An arginine sits in a loop of UPF0102 protein E4J94_08905, from Weeksellaceae, with two aromatic residues just before it, a lysine just after and a helix nearby. This is the site facing our binder, an antibody Fv. Every structure and outcome here is computed rather than measured, and may be mistaken.

Target, possibly one domain of the protein: MSVSYDFGREAEEFAVNYLMEKGYKILARNYFYRKAEIDIIAQLETEIIIIEVKARTSNYISEPETAVNMNKKKLLILAADDFIQKNNFISDVRFDILALLKKQQSWSVKHIINAFNASEI

Starting antibody: VH: QVQLLQGGAGLLKPSETLSLTCAVYGGSVSGYFWSWIRQPPGKGLEWIGEIYNSGAAFYNPSLESRISISVDTSKNQVFLRVRFVTAADTAVYFCSGPEAGTQRDYAFSIWGQGTMVTVSS VL: DIVMTQSPLSLPVTPGEPASISCRSSQSLLNSNGLNILVWYLQKPGQAPHLLIYLASNRYSGVPGRFSGSGSGTDFTLKISRVEVEDVGVYYCMQDFSEATTFGQGTKLEIK

Computed backbone of the complex, before any changes:
């Protein structure tokens, strides 16, 4: 595995633990449907939460943390709909970004709740 | 079993708009994704684009400016439009989609019979 | 776009003999779940294509057992253990990994 691949796996593991400590139930990781991939699907109370994990090692930001291009949004919504249908959920769906910055011995976390919604599409 | 019946054969003049229909029988157009693929005479397959029940559509970048794909749930039909046709758009056009209620969402398992479209010189 | 390259482009075969078709992609089709998003189709003369193999190695329902798919990442192979006359046609590989689906050029299998 490459260094970038190991970093991404480490970030995702941290994200899962972080969400569980905050009371989220993890429903799926790396959920694929067609051309779409969701990093983490979680549940909080009755709501289904679609989480995109964005991890970096530098505090340099070339784009706002909430930036998700239109095609990526379409893909995330598509995969979320598939997950809901196949698992017979009737829950509301929320789209979050979990922005992680790797520091020497720890992670800095910014959890952007409701980063976008399906009506933007 | 779901069947796809394509409408019409076409002879078009350059600059006209190609309009094709794909009628879905034995199932609902809802809950599926639908794709269009074309094949110029004696040549290989070229993906045109696809549309999901959500209304999200994805197009071949080389054709994107001239293509639209839509679904009419009341008529249980899928549509393809290609604007400003030229002789290069002469091809057999196929519609396709996945088999209902299957794990084969990763492939085009159901195909229409094909519609020959000829653009005169 | 991901370029799909098939070889050979023409494959004459004697019935009863094996056949093998290669498909190479310009980038990996292996997703983070370990799935290869590669598909094989057969288009018989005068027909629409029909599905043979999905996810690189899974045989579609009703496809004879003599067909098998293998490979990972960028290199994939379709094998026919014993070619029958009904196997004549053009074989296409397809990737559905990226936003833009692309096909290989096709391999025409014909009887010697």
């Amino acid at each position: 595995m490459s260094v970038s691949y190991d970093f991404g796996r480490e970030a995702e593991e941290f994200a899962v633990n972080y969400l569980m400590e905050k009371g989220y139930k993890i429903l799926a990781r790396n959920y694929f449907y067609r051309k779409a991939e969701i990093d983490i699907i979680a549940q909080l109370e009755t709501e289904i939460i679609i989480i995109e994990v964005k991890a970096r090692t530098s505090n340099y930001i070339s784009e706002p943390e909430t930036a998700v291009n239109m095609n990526k949004k379409k893909l995330l919504i598509l995969a979320a709909d598939d997950f809901i249908q196949k698992n017979n959920f009737i829950s509301d769906v929320r789209f979050d970004i979990l922005a992680l910055l790797k520091k020497q011995q720890s992670w800095s976390v910014k959890h952007i709740i409701n980063a976008f919604n399906a009506s933007e599409i | 079993q779901v069947q796809l019946l394509q409408g019409g054969a076409g002879l078009l003049k350059p600059s006209e708009t190609l309009s094709l229909t794909c009628a879905v029988y034995g199932g609902s157009v809802s809950g599926y994704f639908w794709s269009w693929i074309r094949q110029p005479p004696g040549k290989g397959l070229e993906w045109i684009g696809e549309i999901y029940n959500s209304g999200a559509a994805f197009y071949n970048p080389s054709l994107e400016s001239r293509i639209s794909i839509s679904v009419d749930t009341s008529k249980n039909q899928v549509f393809l439009r290609v604007r400003f046709v030229t002789a290069a758009d002469t091809a057999v056009y196929f519609c396709s989609g996945p088999e209902a209620g299957t794990q084969r969402d990763y492939a085009f398992s159901i195909w229409g019979q094909g519609t020959m479209v000829t653009v005169s010189s | 776009d991901i370029v799909m390259t098939q070889s050979p482009l023409s494959l004459p075969v004697t019935p009863g003999e094996p056949a093998s078709i290669s498909c190479r992609s310009s980038q990996s089709l292996l997703n983070s779940n370990g799935l290869n998003i590669l598909v094989w189709y057969l288009q018989k003369p005068g027909q629409a294509p029909h599905l043979l193999i999905y996810l690189a190695s899974n045989r579609y329902s009703g496809v004879p057992g003599r067909f098998s798919g293998s490979g990972s990442g960028t290199d994939f192979t379709l094998k026919i253990s014993r070619v029958e006359v009904e196997d004549v046609g053009v074989y296409y590989c397809m990737q559905d990994f990226s936003e833009a689906t692309t096909f290989g050029q096709g391999t025409k299998l014909e009887i010697k």

Numbering is sequential along each chain. Antibody residues are marked HC (heavy chain) or LC (light chain), and unmarked residues are the target's.

At the start, that arginine, Arg34, lies against HC Phe33 and hydrogen bonds to HC Tyr52. Both it and Lys35 form salt bridges with HC Glu50 and LC Asp96. CDR-H2 reaches the helix at Lys74, Leu75 and Leu78, while CDR-L1 meets Phe32. Each round mutates the best design so far and is compared with it.

## Round 1: Methionine in CDR-L1

What happens when LC Asn31 changes to Met?

Prediction: The mutation is expected to reduce affinity, and is dropped. The asparagine rests against Phe32. Methionine might seem a natural partner for that ring, but the mutant cannot be placed reliably, so its contacts offer no explanation.

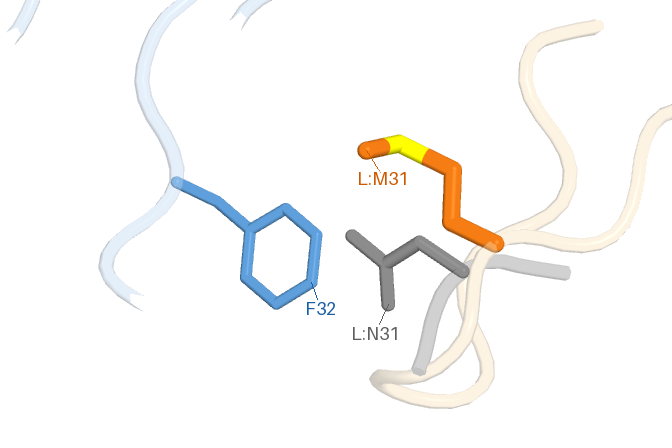
LC Asn31 to Met beside Phe32, with the old side chain gray, the new one orange and target residues blue. These views use one predicted model apiece and draw its polar contacts as dashes; the text goes by what most predictions agree on, which may be fewer bonds.

## Round 2: Lysine in CDR-H2

How does HC Ser54 to Lys fare?

Prediction: It ranks higher and is carried forward. The serine has no stable partner, whereas the lysine forms a salt bridge with Asp81 on the helix. Its length and positive charge probably bring this acid within reach.

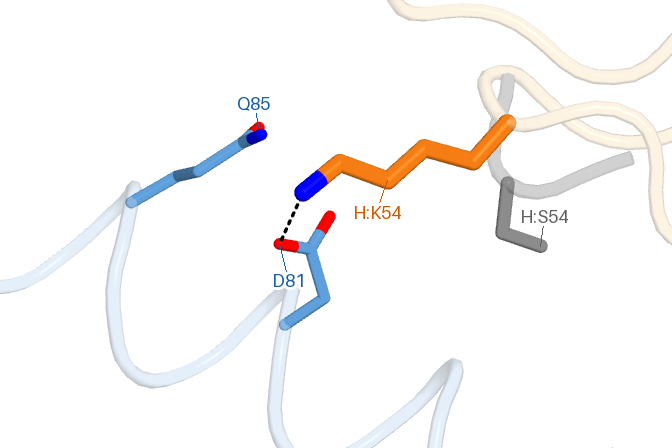
HC Ser54 to Lys, with Asp81 and Gln85.

## Round 3: Serine in CDR-L3

Does LC Ala100 to Ser matter?

Prediction: The swap is predicted to be harmless, but brings no gain and is left out. Both side chains only graze Lys35, so the added hydroxyl seems to have little to do.

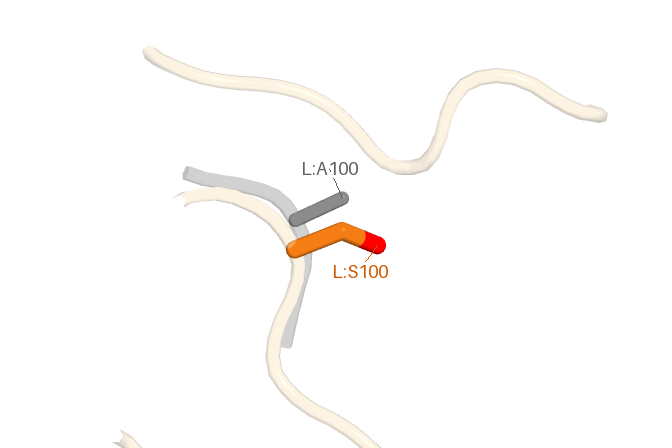
LC Ala100 to Ser, with no target residue near enough to draw.

## Round 4: A pair of tyrosines

What about HC Phe33 to Tyr together with HC Asn53 to Tyr?

Prediction: The pair is predicted to be harmful and is discarded. Beforehand, HC Phe33 in CDR-H1 lies against Arg34, and HC Asn53 in CDR-H2 brushes Gln85. The mutant yields no trustworthy arrangement, and either change could be responsible.

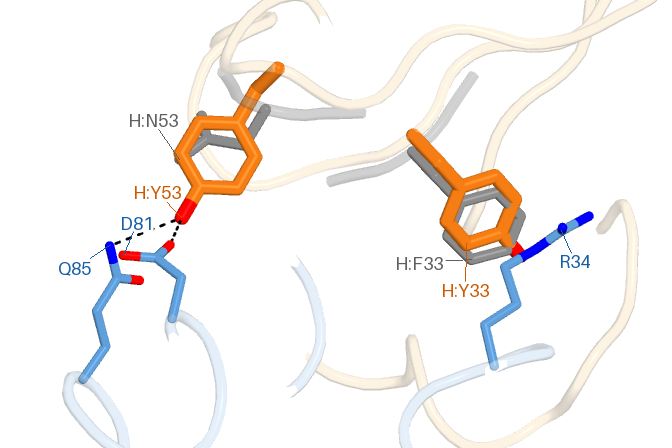
HC Phe33 to Tyr and HC Asn53 to Tyr, with Arg34, Asp81 and Gln85.

## Round 5: Arginine in CDR-L1

What does LC Asn31 to Arg do?

Prediction: This mutation is expected to enhance affinity, and it stays. The arginine keeps the contact with Phe32 and adds a hydrogen bond to the backbone of Arg34. Meanwhile, LC Ser32 loses its hydrogen bond to Glu37, and LC Asn33 its bond to the Asn30 backbone. A long side chain with a polar tip may suit a spot offering both a ring and a backbone partner.

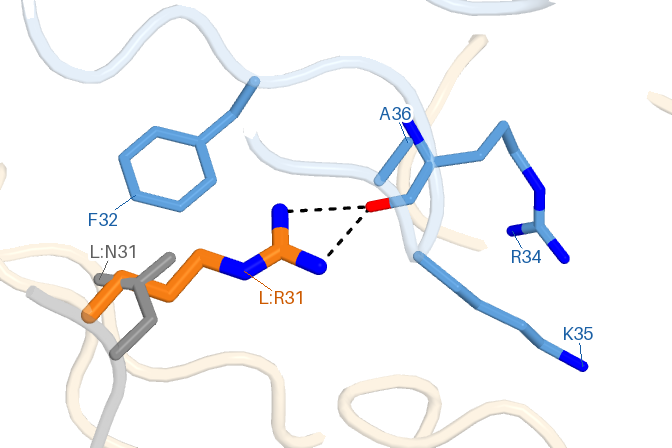
LC Asn31 to Arg, with Phe32, Arg34, Lys35 and Ala36.

## Round 6: Aspartate in CDR-L1

Does LC Asn33 to Asp make a difference?

Prediction: The ranking is about the same, so the best design so far stands. The two residues have similar shapes and both touch Phe32, suggesting that charge matters little here.

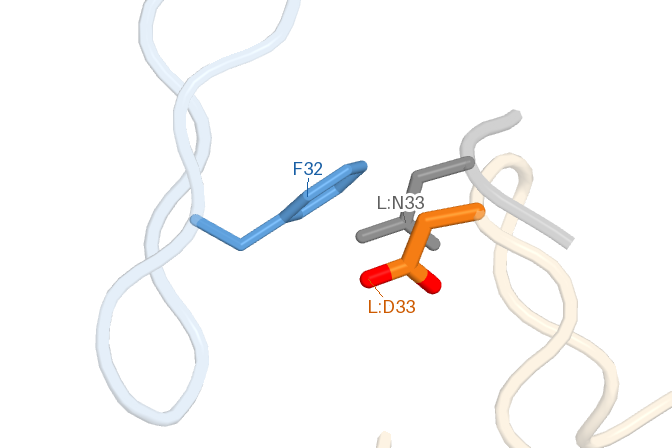
LC Asn33 to Asp, with Phe32.

## Round 7: Arginine in CDR-H2

What follows from HC Ala57 to Arg?

Prediction: The design ranks lower and is set aside. The alanine hydrogen bonds to Lys74 through its backbone. With arginine, that bond gives way to a glancing contact, although HC Ala56 now meets Lys74. A bulky positive residue near a lysine may shift the loop.

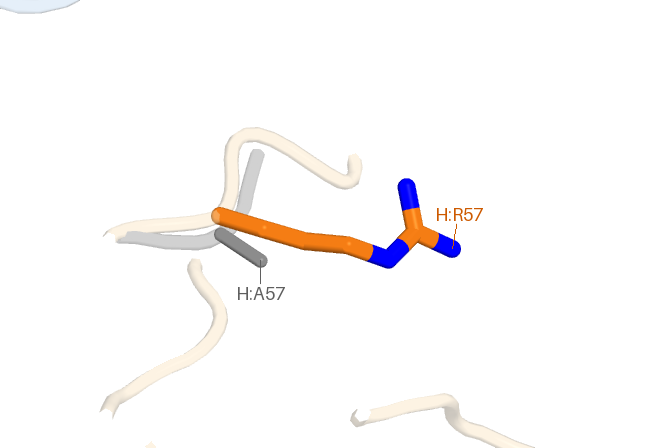
HC Ala57 to Arg, with no target residue within drawing range.

## Round 8: Glutamine in CDR-H2

How does the interface respond to HC Tyr52 to Gln?

Prediction: Affinity is expected to fall sharply, so the tyrosine remains. It touches Tyr33, Arg34 and Leu78 and hydrogen bonds to Arg34, linking loop and helix. Glutamine reaches only Leu78, probably because it lacks the broad ring. HC Asp105 also loses its contact with Tyr33 and its salt bridge with Lys86.

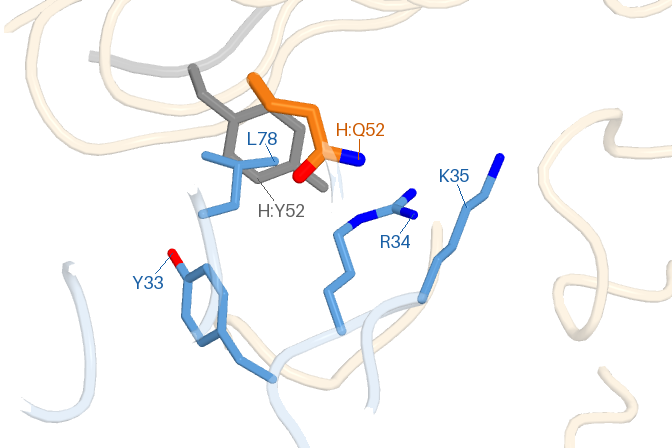
HC Tyr52 to Gln, with Tyr33, Arg34, Lys35 and Leu78.

## Round 9: Phenylalanine in CDR-H2

And HC Tyr52 to Phe, which removes only the hydroxyl?

Prediction: This ranks far lower and is rejected. The ring retains Leu78 but loses Tyr33 and Arg34, hydrogen bond included. LC Arg31 gains contact with Lys35 and LC Ser32 bonds to Glu37 again, without making up the loss. In this design, the hydroxyl may help hold the ring against the target's loop.

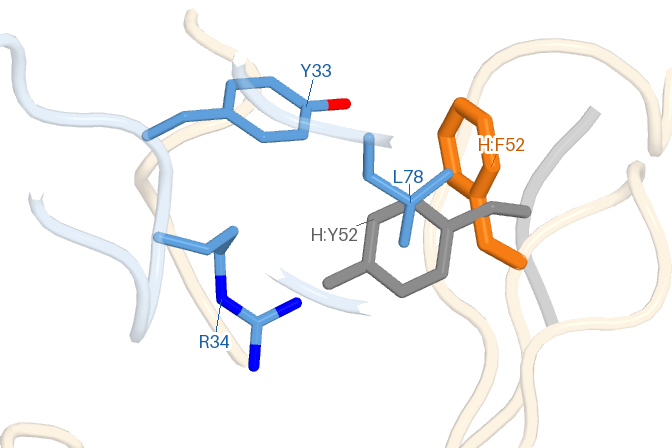
HC Tyr52 to Phe, with Tyr33, Arg34 and Leu78.

## Round 10: Isoleucine and aspartate

What comes of HC Ala56 to Ile plus LC Asn33 to Asp?

Prediction: The combination is predicted to be helpful, and both mutations are kept. In CDR-H2, the alanine only skims Leu78, while the isoleucine nestles against Lys74, Ile77 and Leu78. LC Asp33 touches Phe32 as before, and HC Asp105 lets go of Tyr33 and Lys86. Since the aspartate alone was neutral in round 6, the gain probably comes from isoleucine covering a greasy patch of helix.

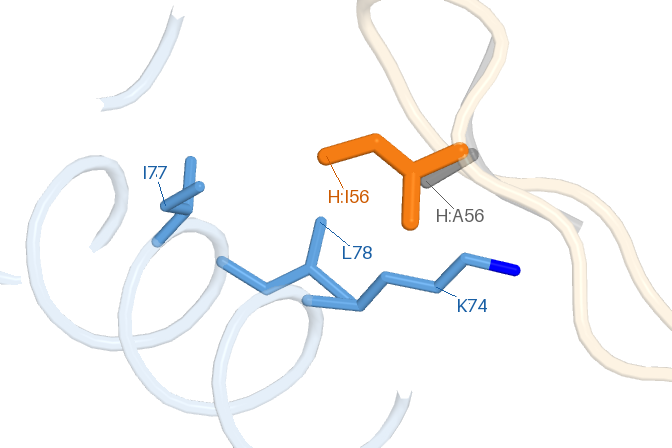
HC Ala56 to Ile, with Lys74, Ile77 and Leu78.

## Round 11: Phenylalanine and glycine

What if HC Tyr52 to Phe comes with LC Glu99 to Gly?

Prediction: Little change in affinity is expected, and neither is adopted. The phenylalanine loses the hydrogen bond to Arg34, but this time stays against Tyr33, Arg34 and Leu78. In CDR-L3, glycine preserves the backbone bond to Lys35 while giving up Asn71 and Leu75. HC Glu50 also loses its salt bridge with Lys35.

The contrast with round 9 shows that the hydroxyl's value depends on context. The glycine or the mutations kept in round 10 could account for it.

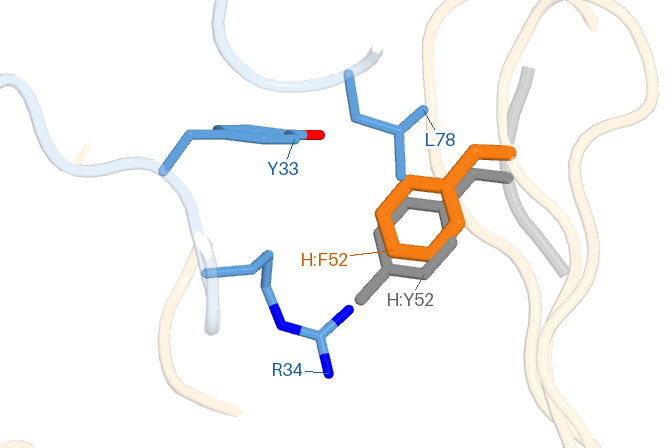
HC Tyr52 to Phe, shown with Tyr33, Arg34 and Leu78.

## Round 12: Glycine in CDR-H3

What is the effect of HC Arg104 to Gly?

Prediction: It ranks about level and is not retained. Neither residue makes lasting contact with the target. Next door, HC Asp105 recovers Tyr33 and its salt bridge with Lys86, to no clear benefit.

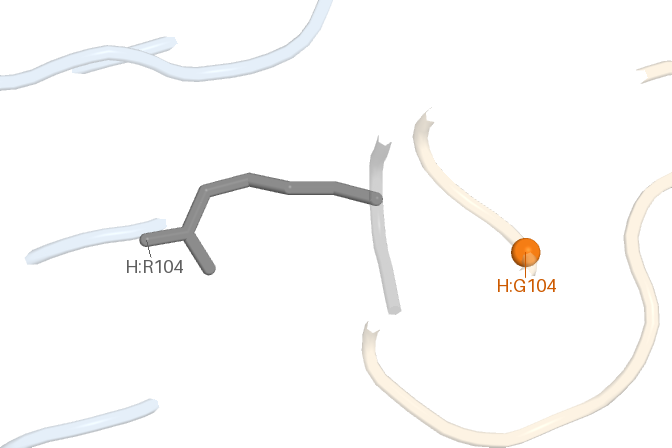
HC Arg104 to Gly, with the old binder overlaid on the new pose and no target residue near enough to draw.

## Round 13: Lysine and asparagine

How do HC Phe33 to Lys and HC Ile56 to Asn fare together?

Prediction: They are predicted to be very harmful, and both are dropped. One replaces the ring against Arg34 with a like charge, and the other makes the helix's hydrophobic partner polar. Either could be costly, but the mutant's placement is too uncertain to show what happens.

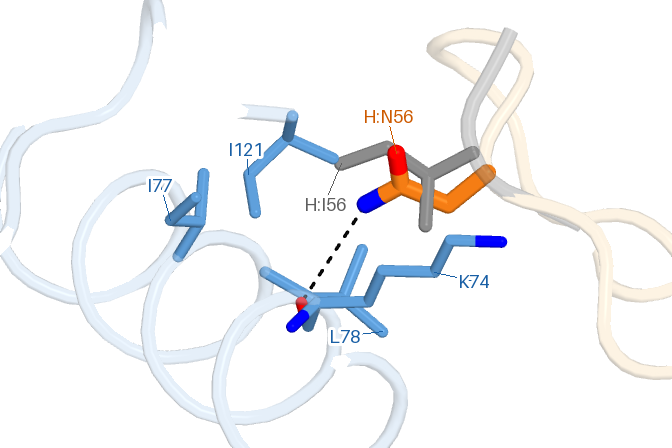
HC Ile56 to Asn, with Lys74, Ile77, Leu78 and Ile121.

## Round 14: Phenylalanine in CDR-H3

Does HC Tyr106 to Phe change anything?

Prediction: The mutation is predicted to be harmless but no improvement, so tyrosine stays. Both rings sit at the fringe of Arg34, where the hydroxyl appears to add little.

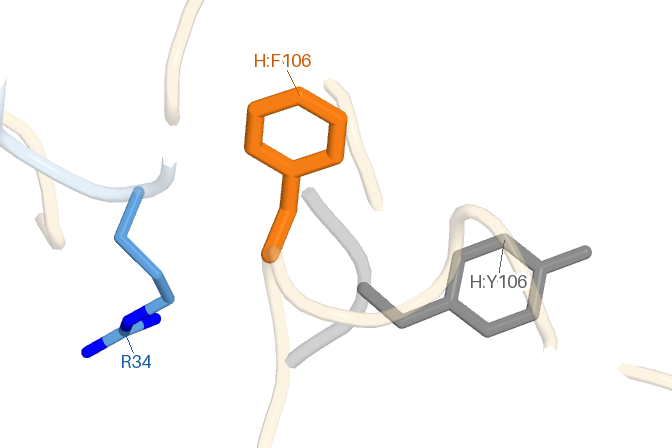
HC Tyr106 to Phe, with Arg34.

## Round 15: Leucine in CDR-L1

What happens with LC Arg31 to Leu?

Prediction: Reduced affinity is expected, and arginine is retained. Both residues lean on Phe32, and the mutant even gains contacts, from HC Tyr106 to Arg34 and from LC Ser32 to Glu37. The contacts do not explain the drop. With methionine also losing, this position may prefer polar side chains.

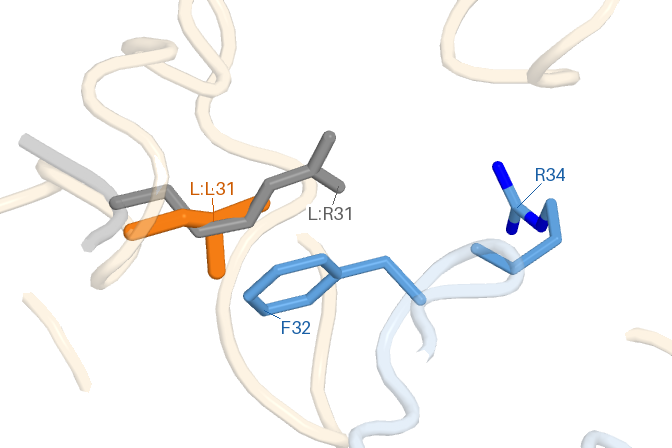
LC Arg31 to Leu, with Phe32 and Arg34.

## Round 16: Leucine and glutamate

What about LC Arg31 to Leu alongside LC Asp96 to Glu?

Prediction: The pair ranks lower and is not kept. Leucine still meets Phe32, and the longer acid in CDR-L3 preserves the salt bridges with Arg34 and Lys35. HC Tyr106 settles against Arg34 and bonds to its backbone, while HC Tyr52 loses Tyr33 and HC Phe58 loses Asn71. Leucine alone already ranks lower, so the glutamate cannot be singled out for blame.

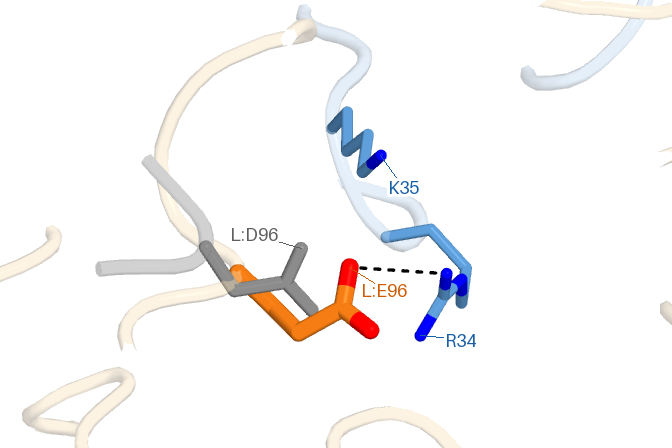
LC Asp96 to Glu, with Arg34 and Lys35.

## Round 17: Lysine and tryptophan

What results from HC Tyr52 to Lys with HC Tyr106 to Trp?

Prediction: The two together are predicted to be harmful and are discarded. The lysine touches Leu78 and hydrogen bonds to Tyr33 but leaves Arg34, which the tryptophan, like the tyrosine before it, only grazes. HC Lys54 loses Asp81 and HC Ile56 loses Ile77, though contacts appear elsewhere with Leu78, Ile121 and Lys35. A positive charge near Arg34 is a plausible cause, but neither mutation is tested alone.

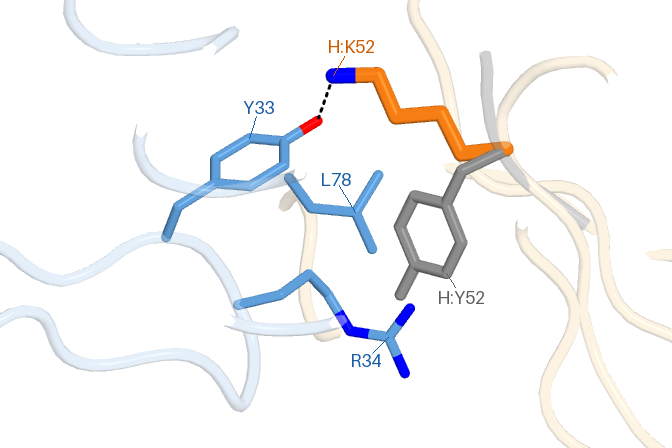
HC Tyr52 to Lys, with Tyr33, Arg34 and Leu78.

## What the target wants

The best design overall comes from round 10, carrying HC Ser54 to Lys, HC Ala56 to Ile, LC Asn31 to Arg and LC Asn33 to Asp. It ranks far higher than the start, and its predicted interface is moderately confident.

Final antibody: VH: QVQLLQGGAGLLKPSETLSLTCAVYGGSVSGYFWSWIRQPPGKGLEWIGEIYNKGIAFYNPSLESRISISVDTSKNQVFLRVRFVTAADTAVYFCSGPEAGTQRDYAFSIWGQGTMVTVSS VL: DIVMTQSPLSLPVTPGEPASISCRSSQSLLRSDGLNILVWYLQKPGQAPHLLIYLASNRYSGVPGRFSGSGSGTDFTLKISRVEVEDVGVYYCMQDFSEATTFGQGTKLEIK

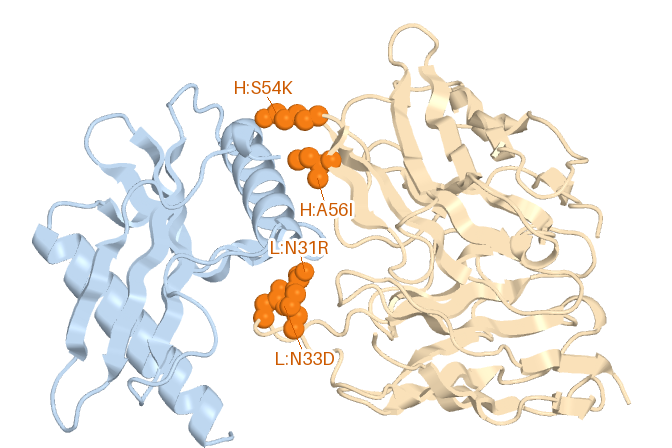
The final complex, with the target pale blue, the antibody pale orange and the mutated side chains as orange spheres.

Around Arg34 and Lys35, the predictions favor keeping the acids at HC 50 and LC 96 and the aromatic rings at HC 33 and HC 52. Tyrosine is the safest choice at HC 52, with phenylalanine tolerated in only one setting. Beside Phe32, they favor arginine at LC 31, although its bond to the Arg34 backbone does not persist in the final model.

Along the helix, they favor a hydrophobic side chain at HC 56 for Lys74, Ile77 and Leu78, with HC Phe58 alongside, and a long positive one at HC 54 for Asp81.

They argue against giving up the ring at HC 52, putting arginine at HC 57, or using methionine or leucine at LC 31. Both paired changes involving HC Phe33 also lose, so it is best left alone. The single swaps tried at LC 33, LC 100, HC 104 and HC 106 make little predicted difference.